# A nanobody against an archaeal ArsR family regulator

Target sequence: MVEVDKRMITSKIVDLLERKGPQSLENIHKALKKEIGELSRNELNRALMRMEIHGLVRVYRIPRGKHRVELA

Starting nanobody sequence: QVQLQESGGGLVQAGGSLRLSCAASGRTFGIEGTGWFRQAPGTEREFVAAINWRRGITYYADSVKGRFTISIDKAKNTVYLQMNSLKPEDTAVYYCAAFVRDSSGWPQDYWGQGTQVTVSS

Co-folded model of the target and the binder:
Amino acid sequence: MVEVDKRMITSKIVDLLERKGPQSLENIHKALKKEIGELSRNELNRALMRMEIHGLVRVYRIPRGKHRVELA
Amino acid sequence: QVQLQESGGGLVQAGGSLRLSCAASGRTFGIEGTGWFRQAPGTEREFVAAINWRRGITYYADSVKGRFTISIDKAKNTVYLQMNSLKPEDTAVYYCAAFVRDSSGWPQDYWGQGTQVTVSS
Repeated sequence: MVEVDKRMITSKIVDLLERKGPQSLENIHKALKKEIGELSRNELNRALMRMEIHGLVRVYRIPRGKHRVELA
Repeated sequence: QVQLQESGGGLVQAGGSLRLSCAASGRTFGIEGTGWFRQAPGTEREFVAAINWRRGITYYADSVKGRFTISIDKAKNTVYLQMNSLKPEDTAVYYCAAFVRDSSGWPQDYWGQGTQVTVSS
């Protein structure tokens, strides 16, 4: 089961946003791949979706279909 | 303490449409989101769509964007998945999941029993 991996991904996203403030989805993906190896965009999107639903982050749409993420 | 009941599955020809329902009962005030997942035999359960109950923000897998629409009727505690332009590769058991925080504030997922969708060519 991958629940442990999900909690690690969530924790690392929170740590990143605490250290660096709001970040683009692309920058989050790059930073987390450096820390935990292969992380697909789909896995990241799923984690951010769950975090947004539970109110841990806010996700903003910005021009050109891009997204910005910040701690809520 | 959330119970989920899916309905609306069935057999449909390619190009057709189905609407799935996910009715929640029990301690529904704690539900923060609902997701639809699907699983074909011999594969892992795959994310399809989700909706944030409070904010109404929706999420879709790339494979269903433009064809599937998730929506919510909060008065009925029911989430719908409208599936249009169905393809044989959409054949799967579809599960809804409620994303809840338990009394300690921890995330807790509740799952329905699933509903079969079969798309024939």

The target was an ArsR family transcriptional regulator from a Candidatus Bathyarchaeota archaeon. The site centred on a helix presenting hydrophobic Met49 and Ile53 among polar Arg46, Arg50, Glu52 and His54. Numbering is sequential along each chain and follows no antibody scheme. All structures and binding effects described here were computed, and none was measured.

Initially, the binder's framework Phe47 lay against target Arg46 and Met49. CDR2 engaged target Met49, Glu52 and Ile53, CDR3 covered target Arg50, Ile53 and His54, and CDR1 also reached that histidine.

## 1. Ala50→Gly and Val100→Met

Compared with the starting design, this mutant was predicted to have much greater affinity, and it became the current lead. Removing the methyl group at binder position 50 loosened contact with target Met49, while position 100 remained marginal to target His54. Elsewhere, binder Phe47 gained packing and a backbone hydrogen bond with target Asn42, and binder Asn52 settled against target Glu52, although binder Glu32 lost its packing against His54. Glycine may have allowed closer seating, but neither mutation was tested alone.

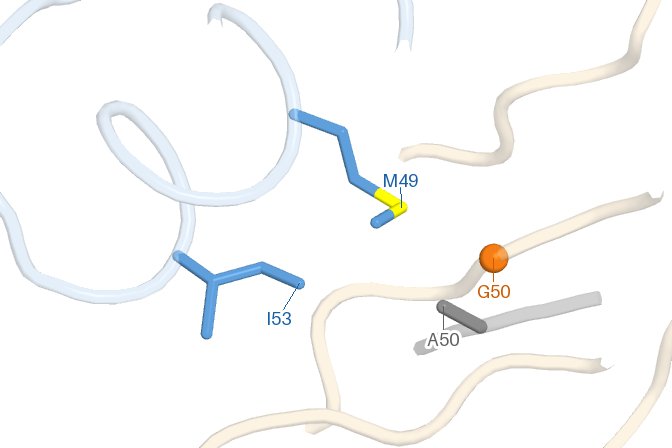
Ala50→Gly beside target Met49 and Ile53, with the old side chain gray, the new orange and target residues blue. Here and below, any dashes link polar atoms that lie close in one sampled model; the text counts only contacts that most of the models share.

## 2. Arg54→Met, Phe99→Val and Met100→Asp

The computed outcome for target engagement was a large loss. Binder Phe99 had covered target Met49, Arg50 and Ile53, whereas the other two positions made little or no contact. The mutant could not be placed reliably, so loss of that aromatic cover is only a plausible cause.

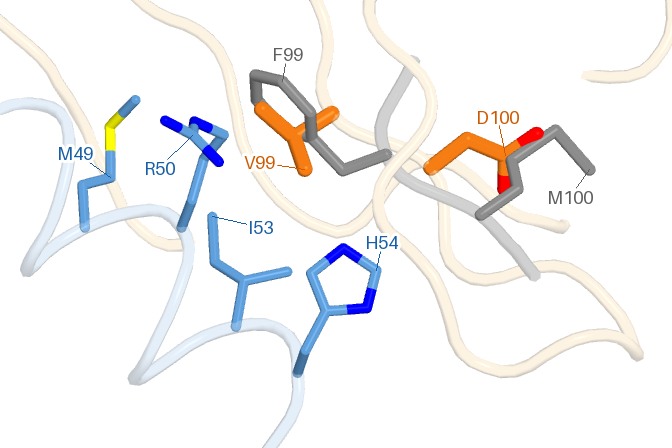
Phe99→Val and Met100→Asp with target Met49, Arg50, Ile53 and His54.

## 3. Gly33→Phe, Ile51→Val and Asn52→Val

Relative to the current lead, this mutant was expected to bind far worse, and its orientation was uncertain. Valine could not reproduce the side-chain hydrogen bonding of binder Asn52, a partner of target Glu52. Binder Gly33 and Ile51 had only grazed target Ile53, though a ring at position 33 might have caused crowding.

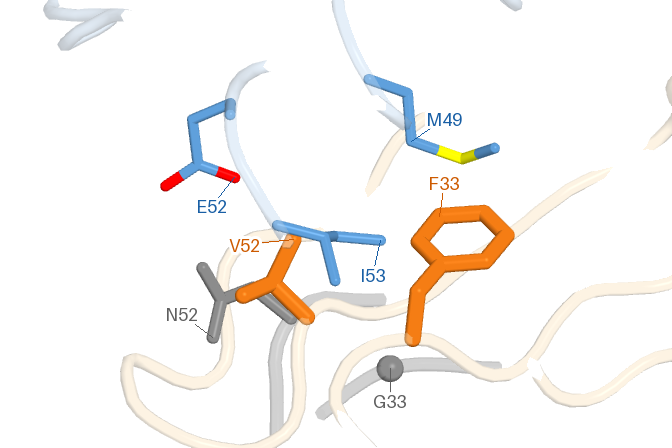
Asn52→Val and Gly33→Phe, overlaid on the earlier pose, with target Met49, Glu52 and Ile53.

## 4. Arg101→Tyr and Asp109→Glu

These mutations yielded a binder predicted to grip far less firmly than the lead. Binder Arg101 had hydrogen-bonded to the backbone of target His54, and binder Asp109 had formed a salt bridge with target Arg50. Glutamate kept the charge but lengthened the reach, while tyrosine removed a flexible donor. No dependable complex emerged to show which mattered.

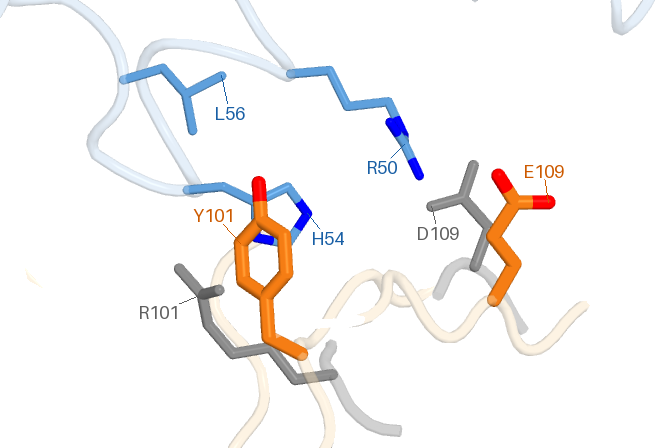
Asp109→Glu and Arg101→Tyr, overlaid on the earlier pose, with target Arg50, His54 and Leu56.

## 5. Glu32→Ile and Pro107→Tyr

For this mutant, modelled affinity was far lower than the lead's. Both original residues had met target His54, Glu32 through a hydrogen bond and Pro107 through packing. The new binding mode was unresolved, but replacing the compact, rigid proline may have disturbed CDR3.

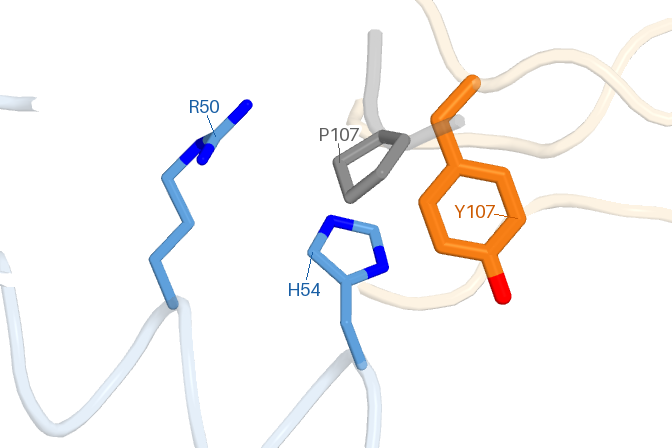
Pro107→Tyr, overlaid on the earlier pose, with target Arg50 and His54.

## 6. Ile51→Val and Arg101→Gly

This pair was predicted to reduce affinity sharply from that of the lead, and gave no trustworthy placement. Binder Ile51 had been peripheral to target Ile53. Glycine at 101 removed the side chain that reached toward the backbone of target His54, and possibly slackened the loop.

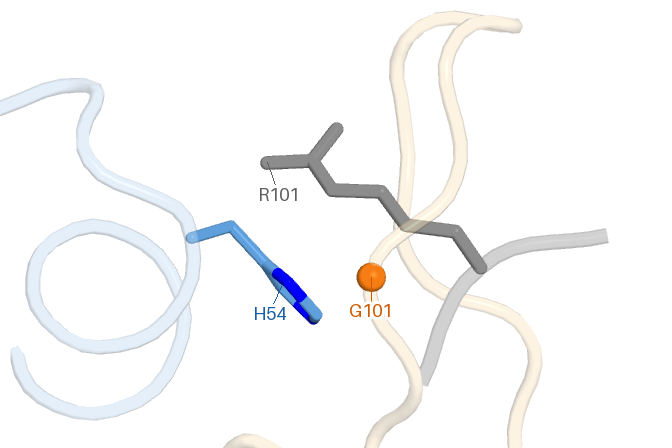
Arg101→Gly, overlaid on the earlier pose, with target His54.

## 7. Met100→Val, Trp106→Arg and Pro107→Leu

The predicted result was a heavy loss of engagement relative to the lead. Binder Leu107 reached target Ile53 as well as His54, while Val100 and Arg106 made no lasting contact. New contacts appeared elsewhere, but the hydrogen bonds from binder Glu32 to target His54 and from the Phe47 backbone to target Asn42 disappeared. The added packing apparently did not repay this rearrangement.

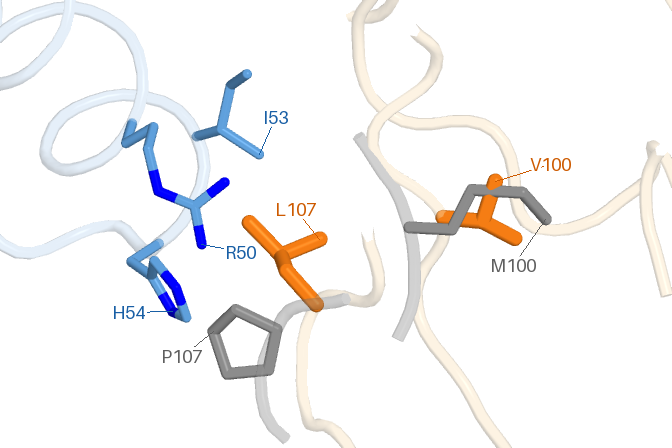
Pro107→Leu and Met100→Val, with the old binder overlaid on the new pose, near target Arg50, Ile53 and His54.

## 8. Ile51→Leu, Asn52→Ser and Phe99→Ile

Against the current lead, this mutant was expected to bind much more weakly. Binder Asn52 had engaged target Glu52 and Ile53, and binder Phe99 had spanned target Met49, Arg50 and Ile53; Ile51 made scant contact. Smaller replacements may have left the helix poorly covered, although no reliable structure supported this reading.

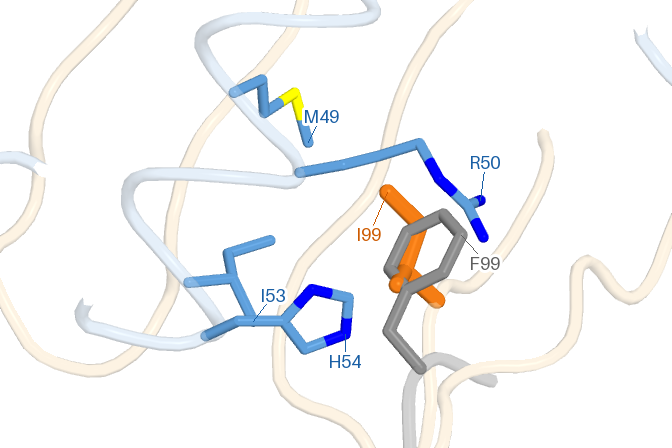
Phe99→Ile with target Met49, Arg50, Ile53 and His54.

## 9. Glu32→Val, Ile57→Phe and Tyr59→Leu

These mutations gave a firmer predicted grip than the lead's, and all were carried forward. Binder Phe57 spread over target Met49, Glu52, Val59, Arg61 and His67, where isoleucine had made only glancing contact. Binder Leu59 gave up tyrosine's hydrogen bond to Glu52 and nestled among target Asn45, Met49 and His67. Binder Val32 exchanged a hydrogen bond to target His54 for contact with Ile53, and binder Asn52 gained a bond to the Glu52 backbone. Together, the new contacts seemingly outweighed the lost polar ones.

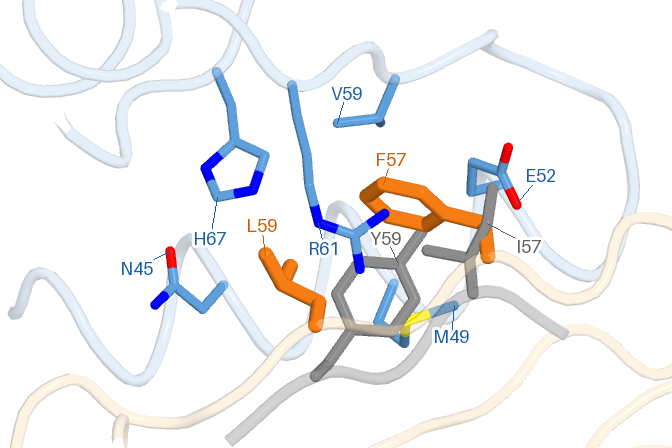
Tyr59→Leu and Ile57→Phe with target Asn45, Met49, Glu52, Val59, Arg61 and His67.

## 10. Gly50→Leu, Met100→Asp and Pro107→Thr

Computed affinity for this mutant lay far below that of the new lead, with no credible binding geometry. Leucine added bulk where binder Gly50 had skimmed target Met49, aspartate put charge at the interface margin, and threonine replaced the proline resting against target His54. Any of these could have contributed.

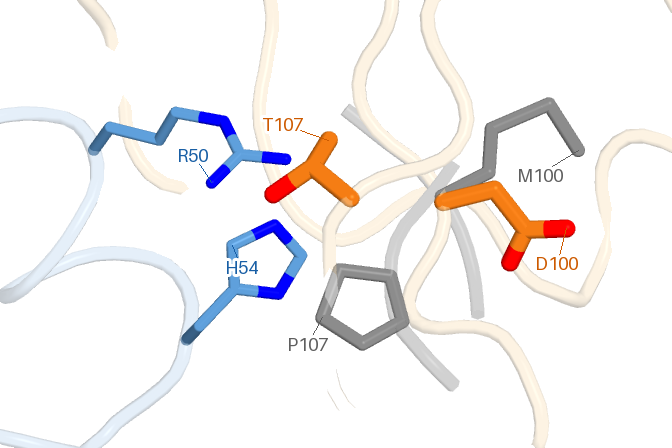
Pro107→Thr and Met100→Asp, overlaid on the earlier pose, with target Arg50 and His54.

## 11. Ile51→Phe and Phe57→Ser

Compared with the lead, this pair was predicted to weaken affinity greatly. Serine was presumably too small to replace the broad contact of binder Phe57 around target Glu52 and Val59. Enlarging binder Ile51, which hardly met the target, might also have strained the nanobody itself. The complex was too uncertain to distinguish these effects.

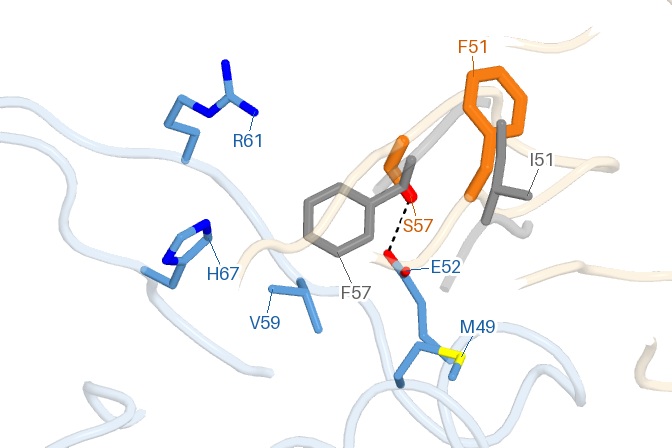
Phe57→Ser and Ile51→Phe with target Met49, Glu52, Val59, Arg61 and His67.

## 12. Val32→Arg, Phe57→Ile and Trp106→Arg

The modelled outcome for engagement was an improvement, and this mutant became the current lead. Binder Arg32 replaced valine's packing against target Ile53 with a hydrogen bond to its backbone and contact with His54. Arginine's long reach may suit the carbonyls exposed near a helix end. The restored binder Ile57 kept only target Glu52 and Val59, and Arg106 found no steady partner. Binder Leu59 shifted from target Asn45 to Leu48, while binder Arg101 lost a hydrogen bond to His54 but still bonded to its backbone.

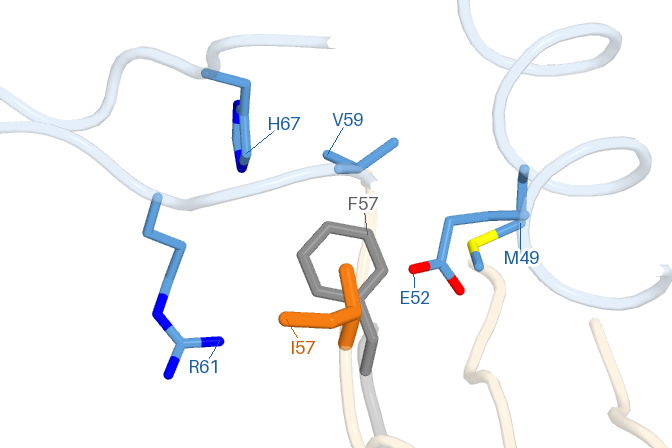
Phe57→Ile with target Met49, Glu52, Val59, Arg61 and His67.

## 13. Arg32→Asn, Thr58→Tyr and Pro107→Glu

Relative to that lead, this mutant was predicted to bind far worse. Binder Asn32 touched target Ile53 but lacked arginine's backbone bond and His54 contact, and position 58 stayed peripheral. Binder Glu107 retained contact with His54 and added a salt bridge to target Arg50, which apparently could not offset the other changes.

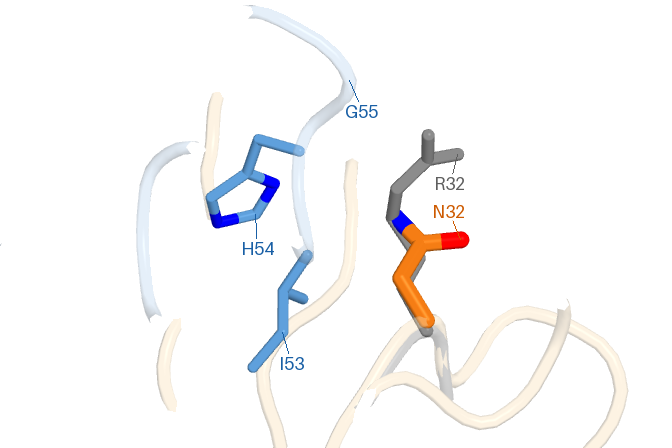
Arg32→Asn with target Ile53, His54 and Gly55.

## 14. Gly50→Asn, Ile57→Val and Thr58→Leu

The resulting binder was expected to hold the target much less firmly than the lead. Binder Asn50 pressed against target Met49 and Ile53, Val57 fell short of target Val59, and Leu58 remained marginal. Despite gains elsewhere, binder Phe47 lost packing with target Asn42 and Arg46, and binder Asn52 lost its bond to the target Glu52 backbone. Filling position 50 may have unseated these neighbours.

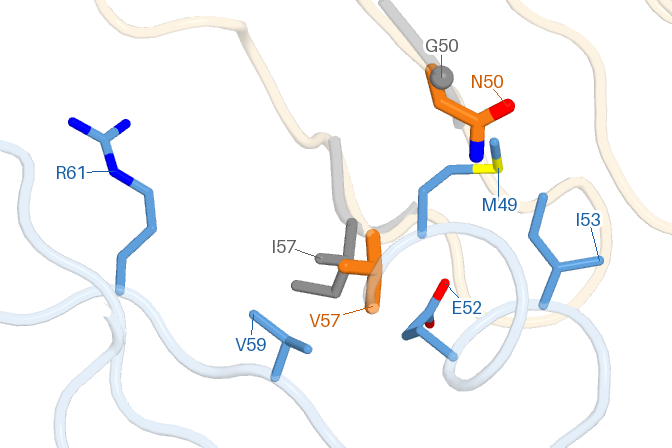
Ile57→Val and Gly50→Asn with target Met49, Glu52, Ile53, Val59 and Arg61.

## 15. Ile57→Gln and Pro107→Asn

This mutant's predicted affinity was much lower than the lead's. Binder Gln57 retained target Glu52 but lost Val59. Binder Asn107 hydrogen-bonded to target His54 in place of proline's packing, and binder Arg32 switched its bond from the target Ile53 backbone to His54. Polar groups seemed poor substitutes for the nonpolar contacts.

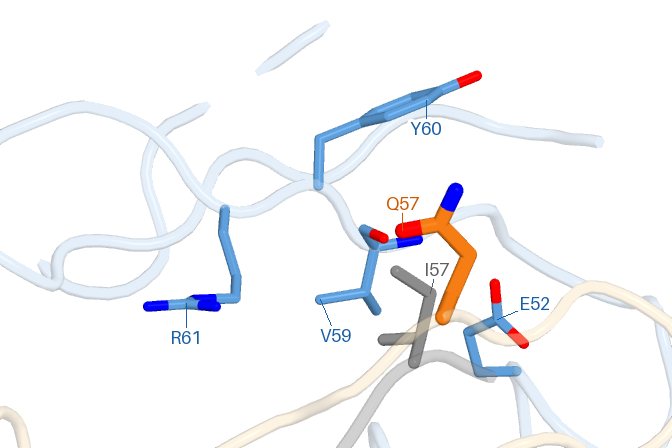
Ile57→Gln with target Glu52, Val59, Tyr60 and Arg61.

## 16. Arg55→Asn and Phe99→Leu

These mutations were predicted to cut affinity steeply from the lead's level, leaving no well-defined complex. Neutral asparagine could not preserve the salt bridge from binder Arg55 to target Glu52. Leucine probably covered target Arg50 and Ile53 less well than the flat ring of Phe99.

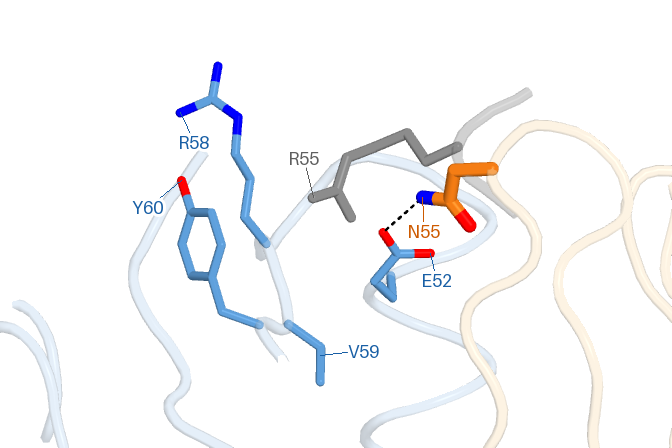
Arg55→Asn with target Glu52, Arg58, Val59 and Tyr60.

## 17. Asn52→Lys and Asp109→Glu

The computed effect on engagement was a large loss against the lead. Binder Asn52 had bonded to both the side chain and backbone of target Glu52, and binder Asp109 had paired with target Arg50. Both replacements offered complementary charge, suggesting that geometry mattered too, although their placement remained undetermined.

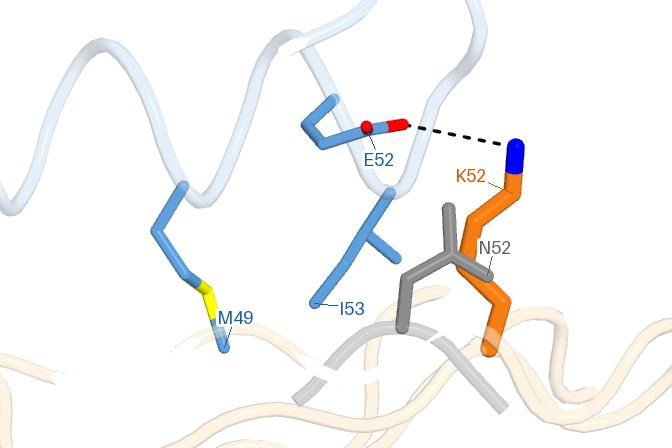
Asn52→Lys with target Met49, Glu52 and Ile53.

## 18. Gly50→Asp, Leu59→Ile and Phe99→Met

Beside the current lead, this mutant was expected to bind far more poorly, and no convincing arrangement was found. Aspartate may have buried a charge near target Met49. Isoleucine altered the branching that had fitted target Leu48, Met49 and His67, and methionine removed the ring over target Arg50 and Ile53.

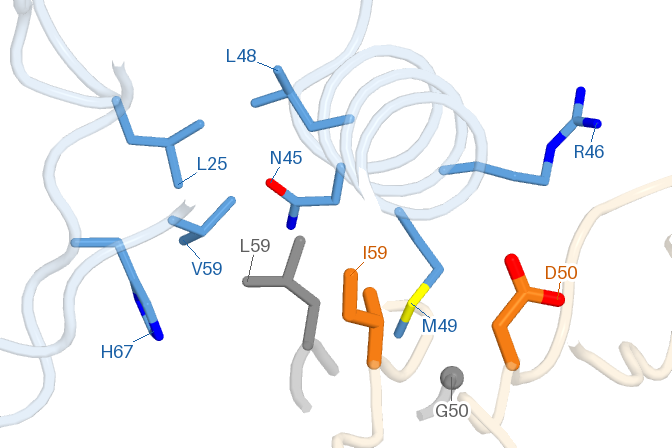
Leu59→Ile and Gly50→Asp with target residues including Asn45, Leu48, Met49 and His67.

## What the target asks of a binder

The best design was mutant 12, predicted to bind far better than the start. Its net mutations were Glu32→Arg, Ala50→Gly, Tyr59→Leu, Val100→Met and Trp106→Arg.

Final sequence: QVQLQESGGGLVQAGGSLRLSCAASGRTFGIRGTGWFRQAPGTEREFVAGINWRRGITLYADSVKGRFTISIDKAKNTVYLQMNSLKPEDTAVYYCAAFMRDSSGRPQDYWGQGTQVTVSS

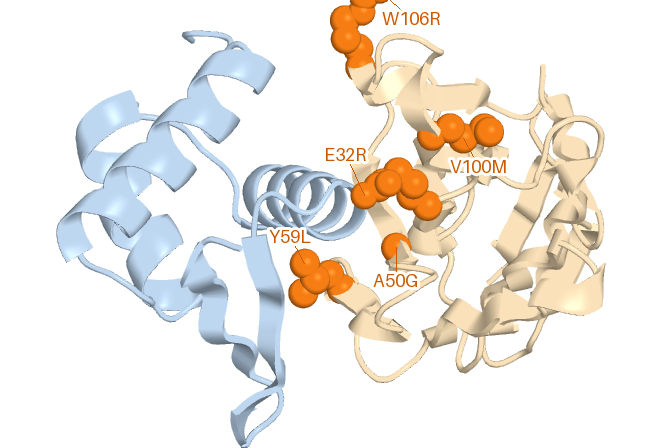
The final complex, with the target pale blue, the binder pale orange and side chains differing from the start as orange spheres.

The predictions favored nonpolar cover along the target helix and adjoining strands. Binder Phe47 lay over target Asn42, Asn45, Arg46 and Met49, and binder Phe99 over target Arg50 and Ile53. Binder Leu59 fitted target Leu48, Met49 and His67, while isoleucine or phenylalanine at binder position 57 reached target Val59.

Around this surface, they favored polar side chains of suitable length: binder Asn52 and Arg55 for target Glu52, binder Asp109 for target Arg50, and binder Arg32 and Arg101 for the backbones of target Ile53 and His54. Framework Asp62 added a salt bridge to target Arg41.

The predictions disfavored mutants that enlarged binder Gly50, replaced Asn52, Phe99, Arg101 or Pro107, lengthened Asp109, or made position 57 small or polar. Because mutations always came in groups, these preferences remain inferences, but they argue against adding a local contact at the expense of the surrounding fit.